Q: A tryptophan sits in a loop of the target, molybdopterin-guanine dinucleotide biosynthesis protein A from Cyanophyceae, with acidic residues nearby. How does a nanobody meet it?
Target: MLKDIIQVIPKENYKLYLNFEDNCEGVVDISQLVEFSGIFAPLQDLNYFQTVKVNPEWGTIYWSNGADLDSDVLYSVVISSSLDQ
Starting nanobody: QVQLVESGGGLVQAGGSLRLSCAVSGRTSSVTAVGWFRQAPGKEREFVATIRWSRGNTLYADSVKGRFTISRDTAKNMVFLQMNSLKIEDTALYYCAVARLFSTGYAGYPENFAYWGQGTQVTVSS

A: Its CDR2 and CDR3 loops both touch that residue, Trp58, and reach the target's aspartates. Numbering is sequential along each chain. All structures and binding effects here are computed, not measured.

Q: In CDR3, Ser103 hydrogen-bonds to target Asp68, Tyr106 touches Asn55, Glu57, Trp58 and Asp68, and Asn112 meets Ile39 and Gly66. After S103R+Y106D+N112A, does binding go down?

A: Yes, predicted binding falls sharply. The variant cannot be placed reliably, and no single substitution can be blamed. The start remains the reference, the best design so far.

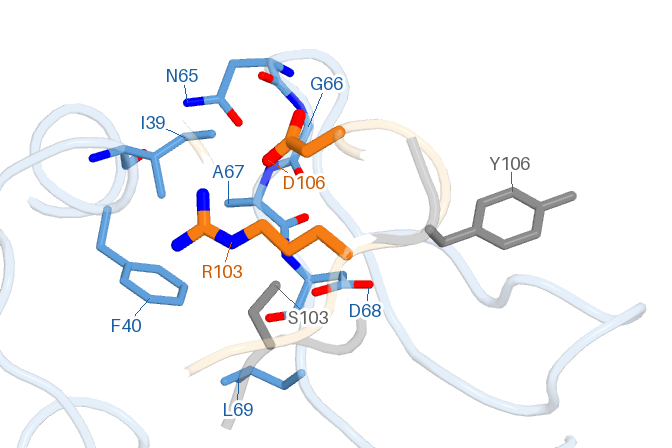
Y106D and S103R overlaid on the earlier pose near target Phe40 and Asp68, with old side chains gray, new ones orange and target residues blue. The close-ups each come from a single predicted structure, whose polar contacts are dashed; the text goes by what most predictions agree on, which may be fewer bonds.

Q: CDR3's Phe102 rests against target Leu33 and Val73, its backbone bonded to Asp70's. Does F102N weaken or strengthen the association?

A: It strengthens it in the prediction and becomes the reference. Asn102 keeps the Val73 and Asp70 contacts and hydrogen-bonds to Leu33's backbone. Binder Ser103 gains target Phe40, and Gly105 a backbone bond to Asp68, so the smaller residue may let the loop settle.

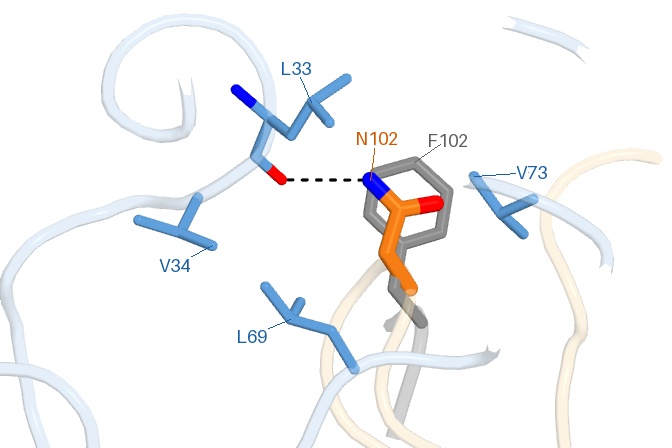
F102N beside target Leu33 and Val73.

Q: Tyr106 now hydrogen-bonds to target Glu57 and leans on Trp58. Suppose Y106I were present. Would this be a poorer binder?

A: Yes, a poorer one is predicted. Isoleucine touches Trp58 and Asp68, but the Glu57 bond and Gly105's bond to Asp68 disappear, which may explain the drop.

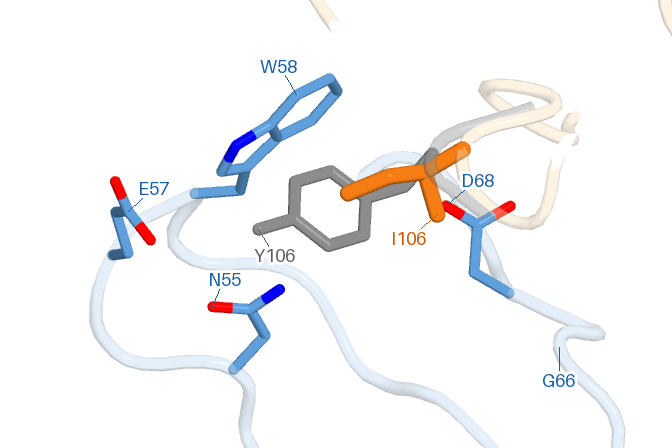
Y106I near target Glu57, Trp58 and Asp68.

Q: CDR3's Thr104 touches target Trp58 and Asp70 and bonds to Asp68 through backbone and side chain. Does T104S help or hurt?

A: It hurts the computed binding badly. Serine keeps those contacts, but neighbouring Ser103 loses Phe40 and Gly105 loses Asp68, despite gains elsewhere. Threonine's methyl group may help seat the loop.

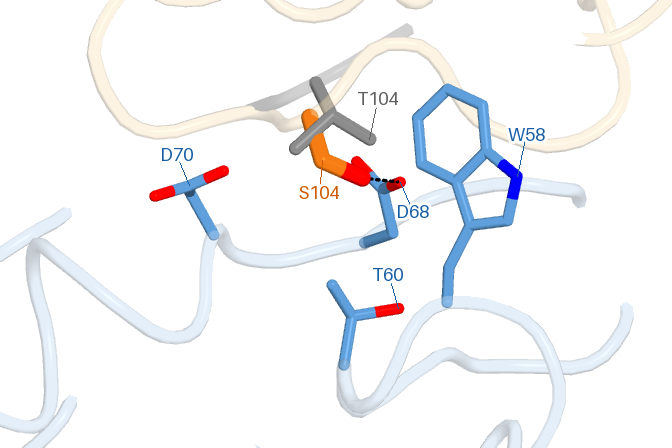
T104S among target Trp58, Asp68 and Asp70.

Q: CDR2's Leu59 grazes target Trp58, while in CDR3 Leu101 grazes Leu33 and Ala107 touches Gly66. Assume L59W+L101Y+A107Y were introduced. Is binding predicted to drop?

A: Yes, it is. Trp59 finds no lasting partner, Tyr107 stays on Gly66, and Tyr101 bonds to Ser37 and touches Phe40. Binder Arg100 and Ser103 both lose Phe40, so the added bulk may merely displace existing contacts.

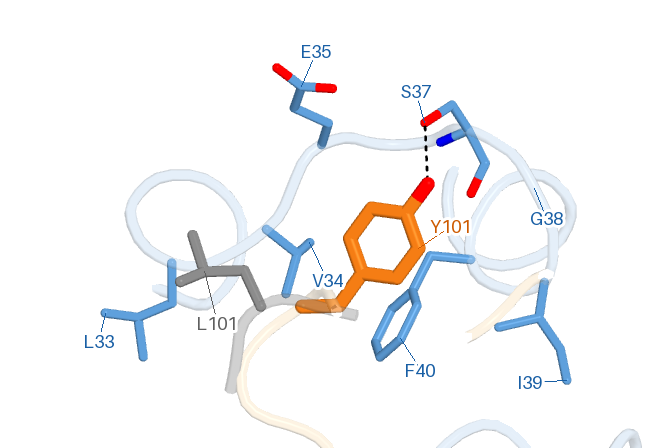
L101Y near target Ser37 and Phe40.

Q: Leu101 skims target Leu33, Gly105's backbone bonds to Asp68, and Tyr106 meets Glu57 and Trp58. After L101P+G105A+Y106I, does binding go down?

A: No, predicted binding rises, and this becomes the reference. Pro101 still only skims Leu33. The backbones of Ala105 and Ile106 bond to Asp68, and Ser103 adds a bond to that residue's backbone. Since Y106I alone fares worse, context matters: proline and alanine may stiffen the loop, though their shares cannot be separated.

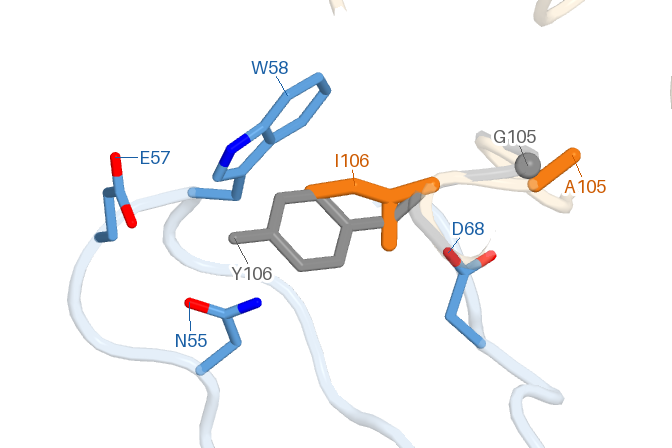
Y106I and G105A near target Trp58 and Asp68.

Q: Pro101 brushes target Leu33, Asn102 meets Leu33, Asp70 and Val73, and CDR3's Phe113 has no regular partner. Does P101Y+N102F+F113Y weaken or strengthen the association?

A: It weakens it greatly in the prediction. No dependable arrangement emerges, so contacts cannot explain the loss.

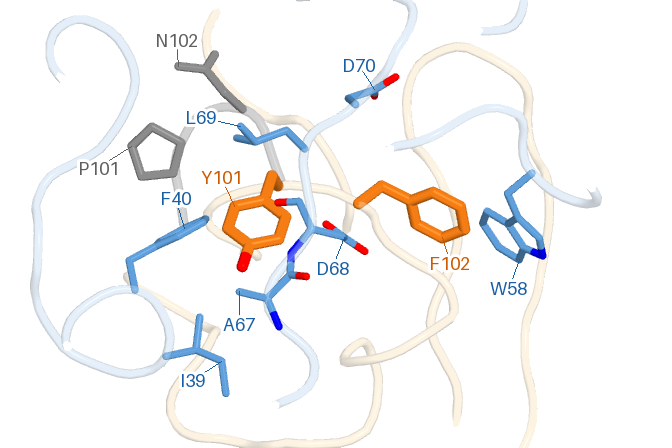
N102F and P101Y overlaid on the earlier pose near target Phe40, Leu69 and Asp70.

Q: Ile106 touches target Trp58, and its backbone bonds to Asp68. Suppose I106A were present. Would the binder be poorer?

A: No, it is expected to be about as good, and the reference keeps isoleucine. Alanine makes the same contacts, while binder Tyr109 gains target Asn65. A large side chain seems unnecessary here.

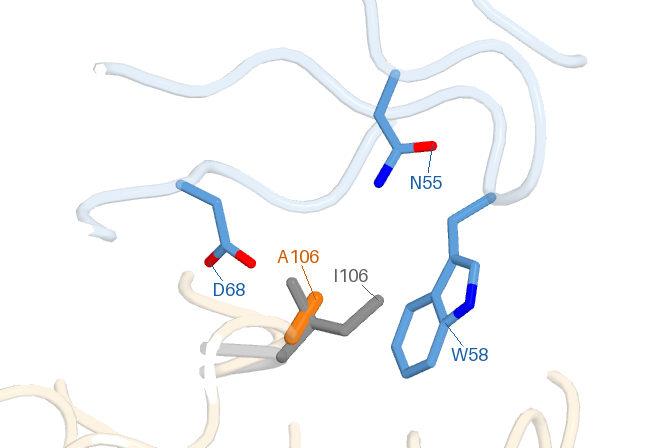
I106A beside target Trp58 and Asp68.

Q: Asn102 bonds to the backbones of target Leu33 and Asp70 and touches Val73. Does N102F alone help or hurt?

A: It hurts predicted binding considerably. The ring touches Leu33, Val34 and Val73, but the Leu33 bond goes, as do Ser103's bond to the Asp68 backbone and Ile106's bond to Asp68. Extra hydrophobic contact apparently cannot pay for a disturbed loop.

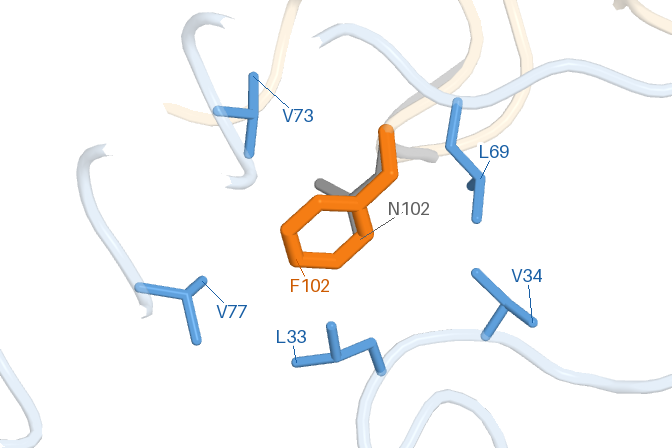
N102F among target Leu33, Val34 and Val73.

Q: Assume N102Y replaced that same asparagine between target Leu33 and Val73. Is binding predicted to drop?

A: Yes, steeply. Tyrosine lies against both residues without bonding to Leu33, and Ser103 again loses the Asp68 backbone. A hydroxyl does not seem to offset the ring's bulk.

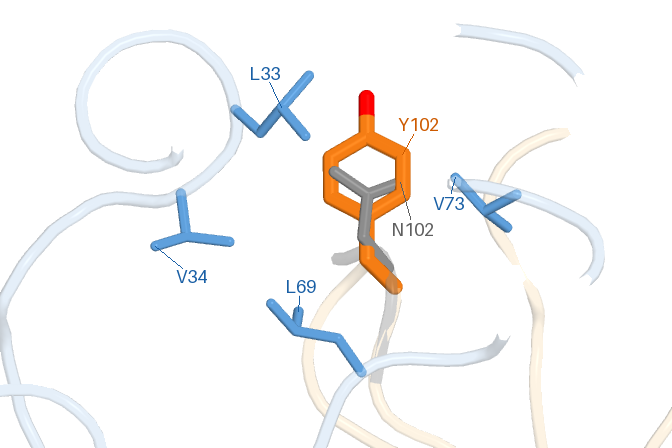
N102Y beside target Leu33 and Val73.

Q: Ile106 has its side chain on target Trp58 and its backbone on Asp68. After I106F, does binding go down?

A: Yes, modelled binding declines. Phenylalanine keeps Trp58 but loses the Asp68 bond, and Ser103 loses the Asp68 backbone. In this version of the loop, a ring may pull the chain out of line.

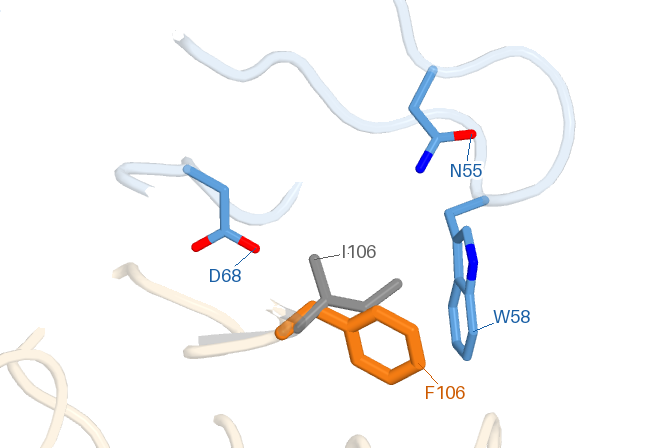
I106F near target Trp58 and Asp68.

Q: Ser103 touches target Phe40 and bonds to Asp68's side chain and backbone. Does S103G weaken or strengthen the association?

A: It is predicted to weaken it severely. Glycine only brushes Asp68, Leu69 and Asp70. Removing the hydroxyl probably costs an anchor, and glycine may also loosen the loop.

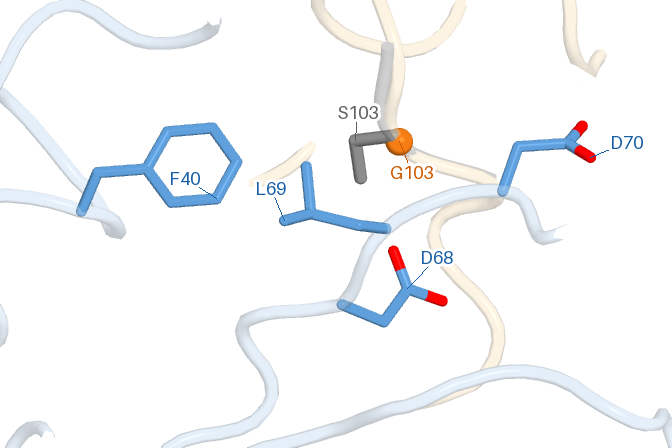
S103G near target Phe40 and Asp68.

Q: CDR2's Arg55 forms salt bridges with target Asp4 and Asp72, bonds to Ser71 and touches Leu2. Suppose R55N were present. Would the binder be poorer?

A: Yes, far poorer by prediction, with no trustworthy placement on the target. Short, neutral asparagine presumably cannot replace arginine's reach and charge between the aspartates.

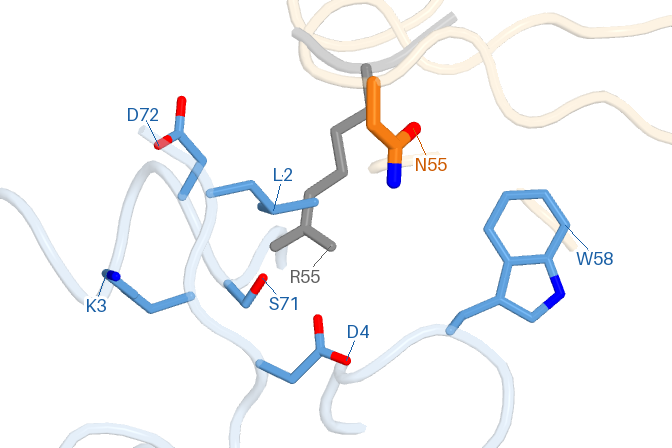
R55N near target Asp4, Ser71 and Asp72.

Q: Asn102 holds the backbones of target Leu33 and Asp70, next to Val73. Does N102W help or hurt?

A: It hurts computed binding heavily. Tryptophan preserves those contacts, even the Leu33 hydrogen bond, yet Ser103 loses the Asp68 backbone. All the aromatic replacements share that loss, suggesting that size matters beyond the Leu33 bond.

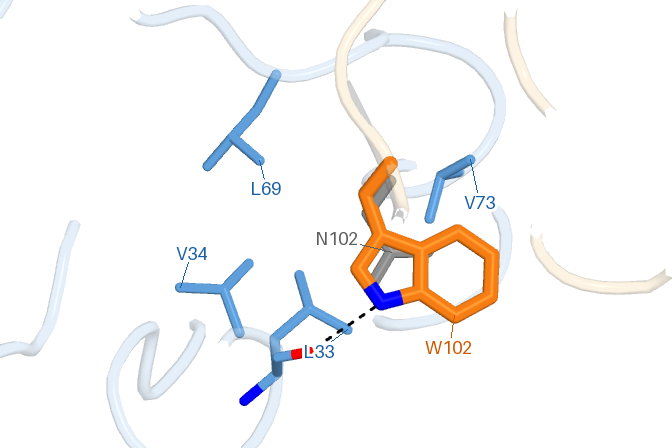
N102W beside target Leu33 and Val73.

Q: Thr104 touches target Asp70 and bonds to Asp68 through both hydroxyl and backbone. Assume T104I were introduced. Is binding predicted to drop?

A: No, it is predicted to rise, making this the reference. Isoleucine gives up the hydroxyl bond but keeps the backbone bond, and nestles against Trp58, Thr60 and Asp70, although binder Arg52 loses its packing against Trp58. Given serine's result, nonpolar bulk appears to matter more here than a hydroxyl.

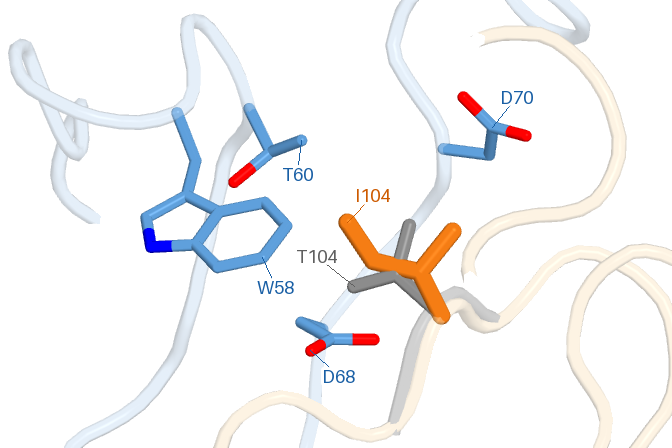
T104I among target Trp58, Thr60, Asp68 and Asp70.

Q: Ser103 still touches target Phe40 and bonds to Asp68. After S103A, does binding go down?

A: Yes, predicted binding plunges. Alanine keeps no stable contact, binder Ile104 loses Trp58, and Glu111 loses its backbone bond to target Ile39. As with glycine, the missing hydroxyl is the likely cause.

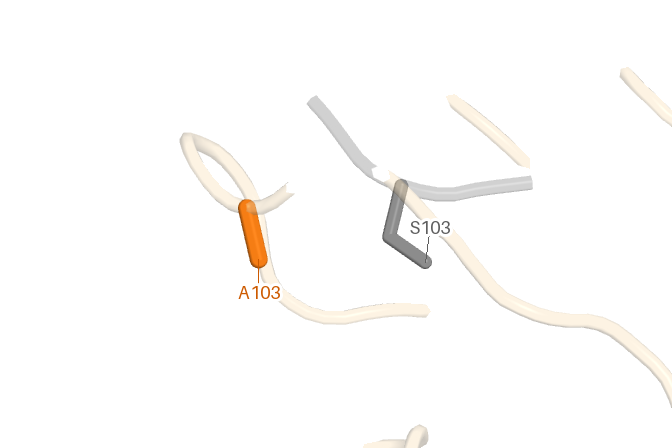
S103A with the old binder laid onto the new pose, and no target residue close enough to draw.

Q: Which design is best overall?

A: The one carrying L101P+F102N+T104I+G105A+Y106I, predicted to bind far better than the start, with a confidently modelled interface.
Final nanobody: QVQLVESGGGLVQAGGSLRLSCAVSGRTSSVTAVGWFRQAPGKEREFVATIRWSRGNTLYADSVKGRFTISRDTAKNMVFLQMNSLKIEDTALYYCAVARPNSIAIAGYPENFAYWGQGTQVTVSS

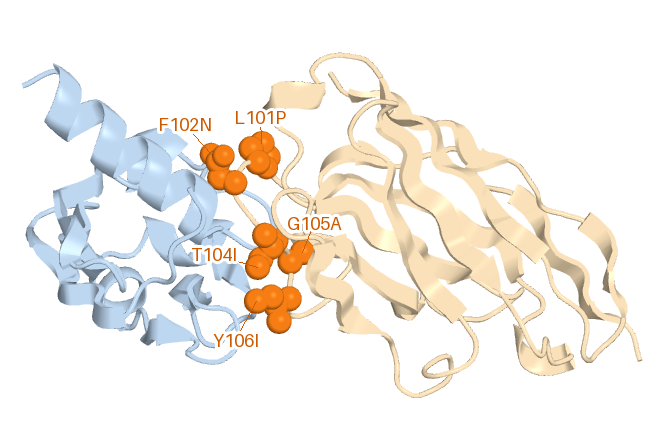
The final complex, with the target pale blue, the binder pale orange and the changed side chains as orange spheres.

Q: What does this target want from a binder?

A: The predictions favor positive charge in CDR2, where Arg55 pairs with target Asp4 and Asp72, and Arg52, never varied, with Asp70 and Asp72. In CDR3 they favor small, polar asparagine at 102 beside target Leu33, serine's hydroxyl at 103 for Asp68, and branched, nonpolar isoleucine at 104 against Trp58 and Thr60. The backbone of 104 to 106 should stay bonded to Asp68. With Pro101 and Ala105 present, isoleucine or alanine suits 106.

They disfavor aromatic rings at 102, phenylalanine at 106, shrinking 104, and removing Ser103's hydroxyl or Arg55's long, charged side chain.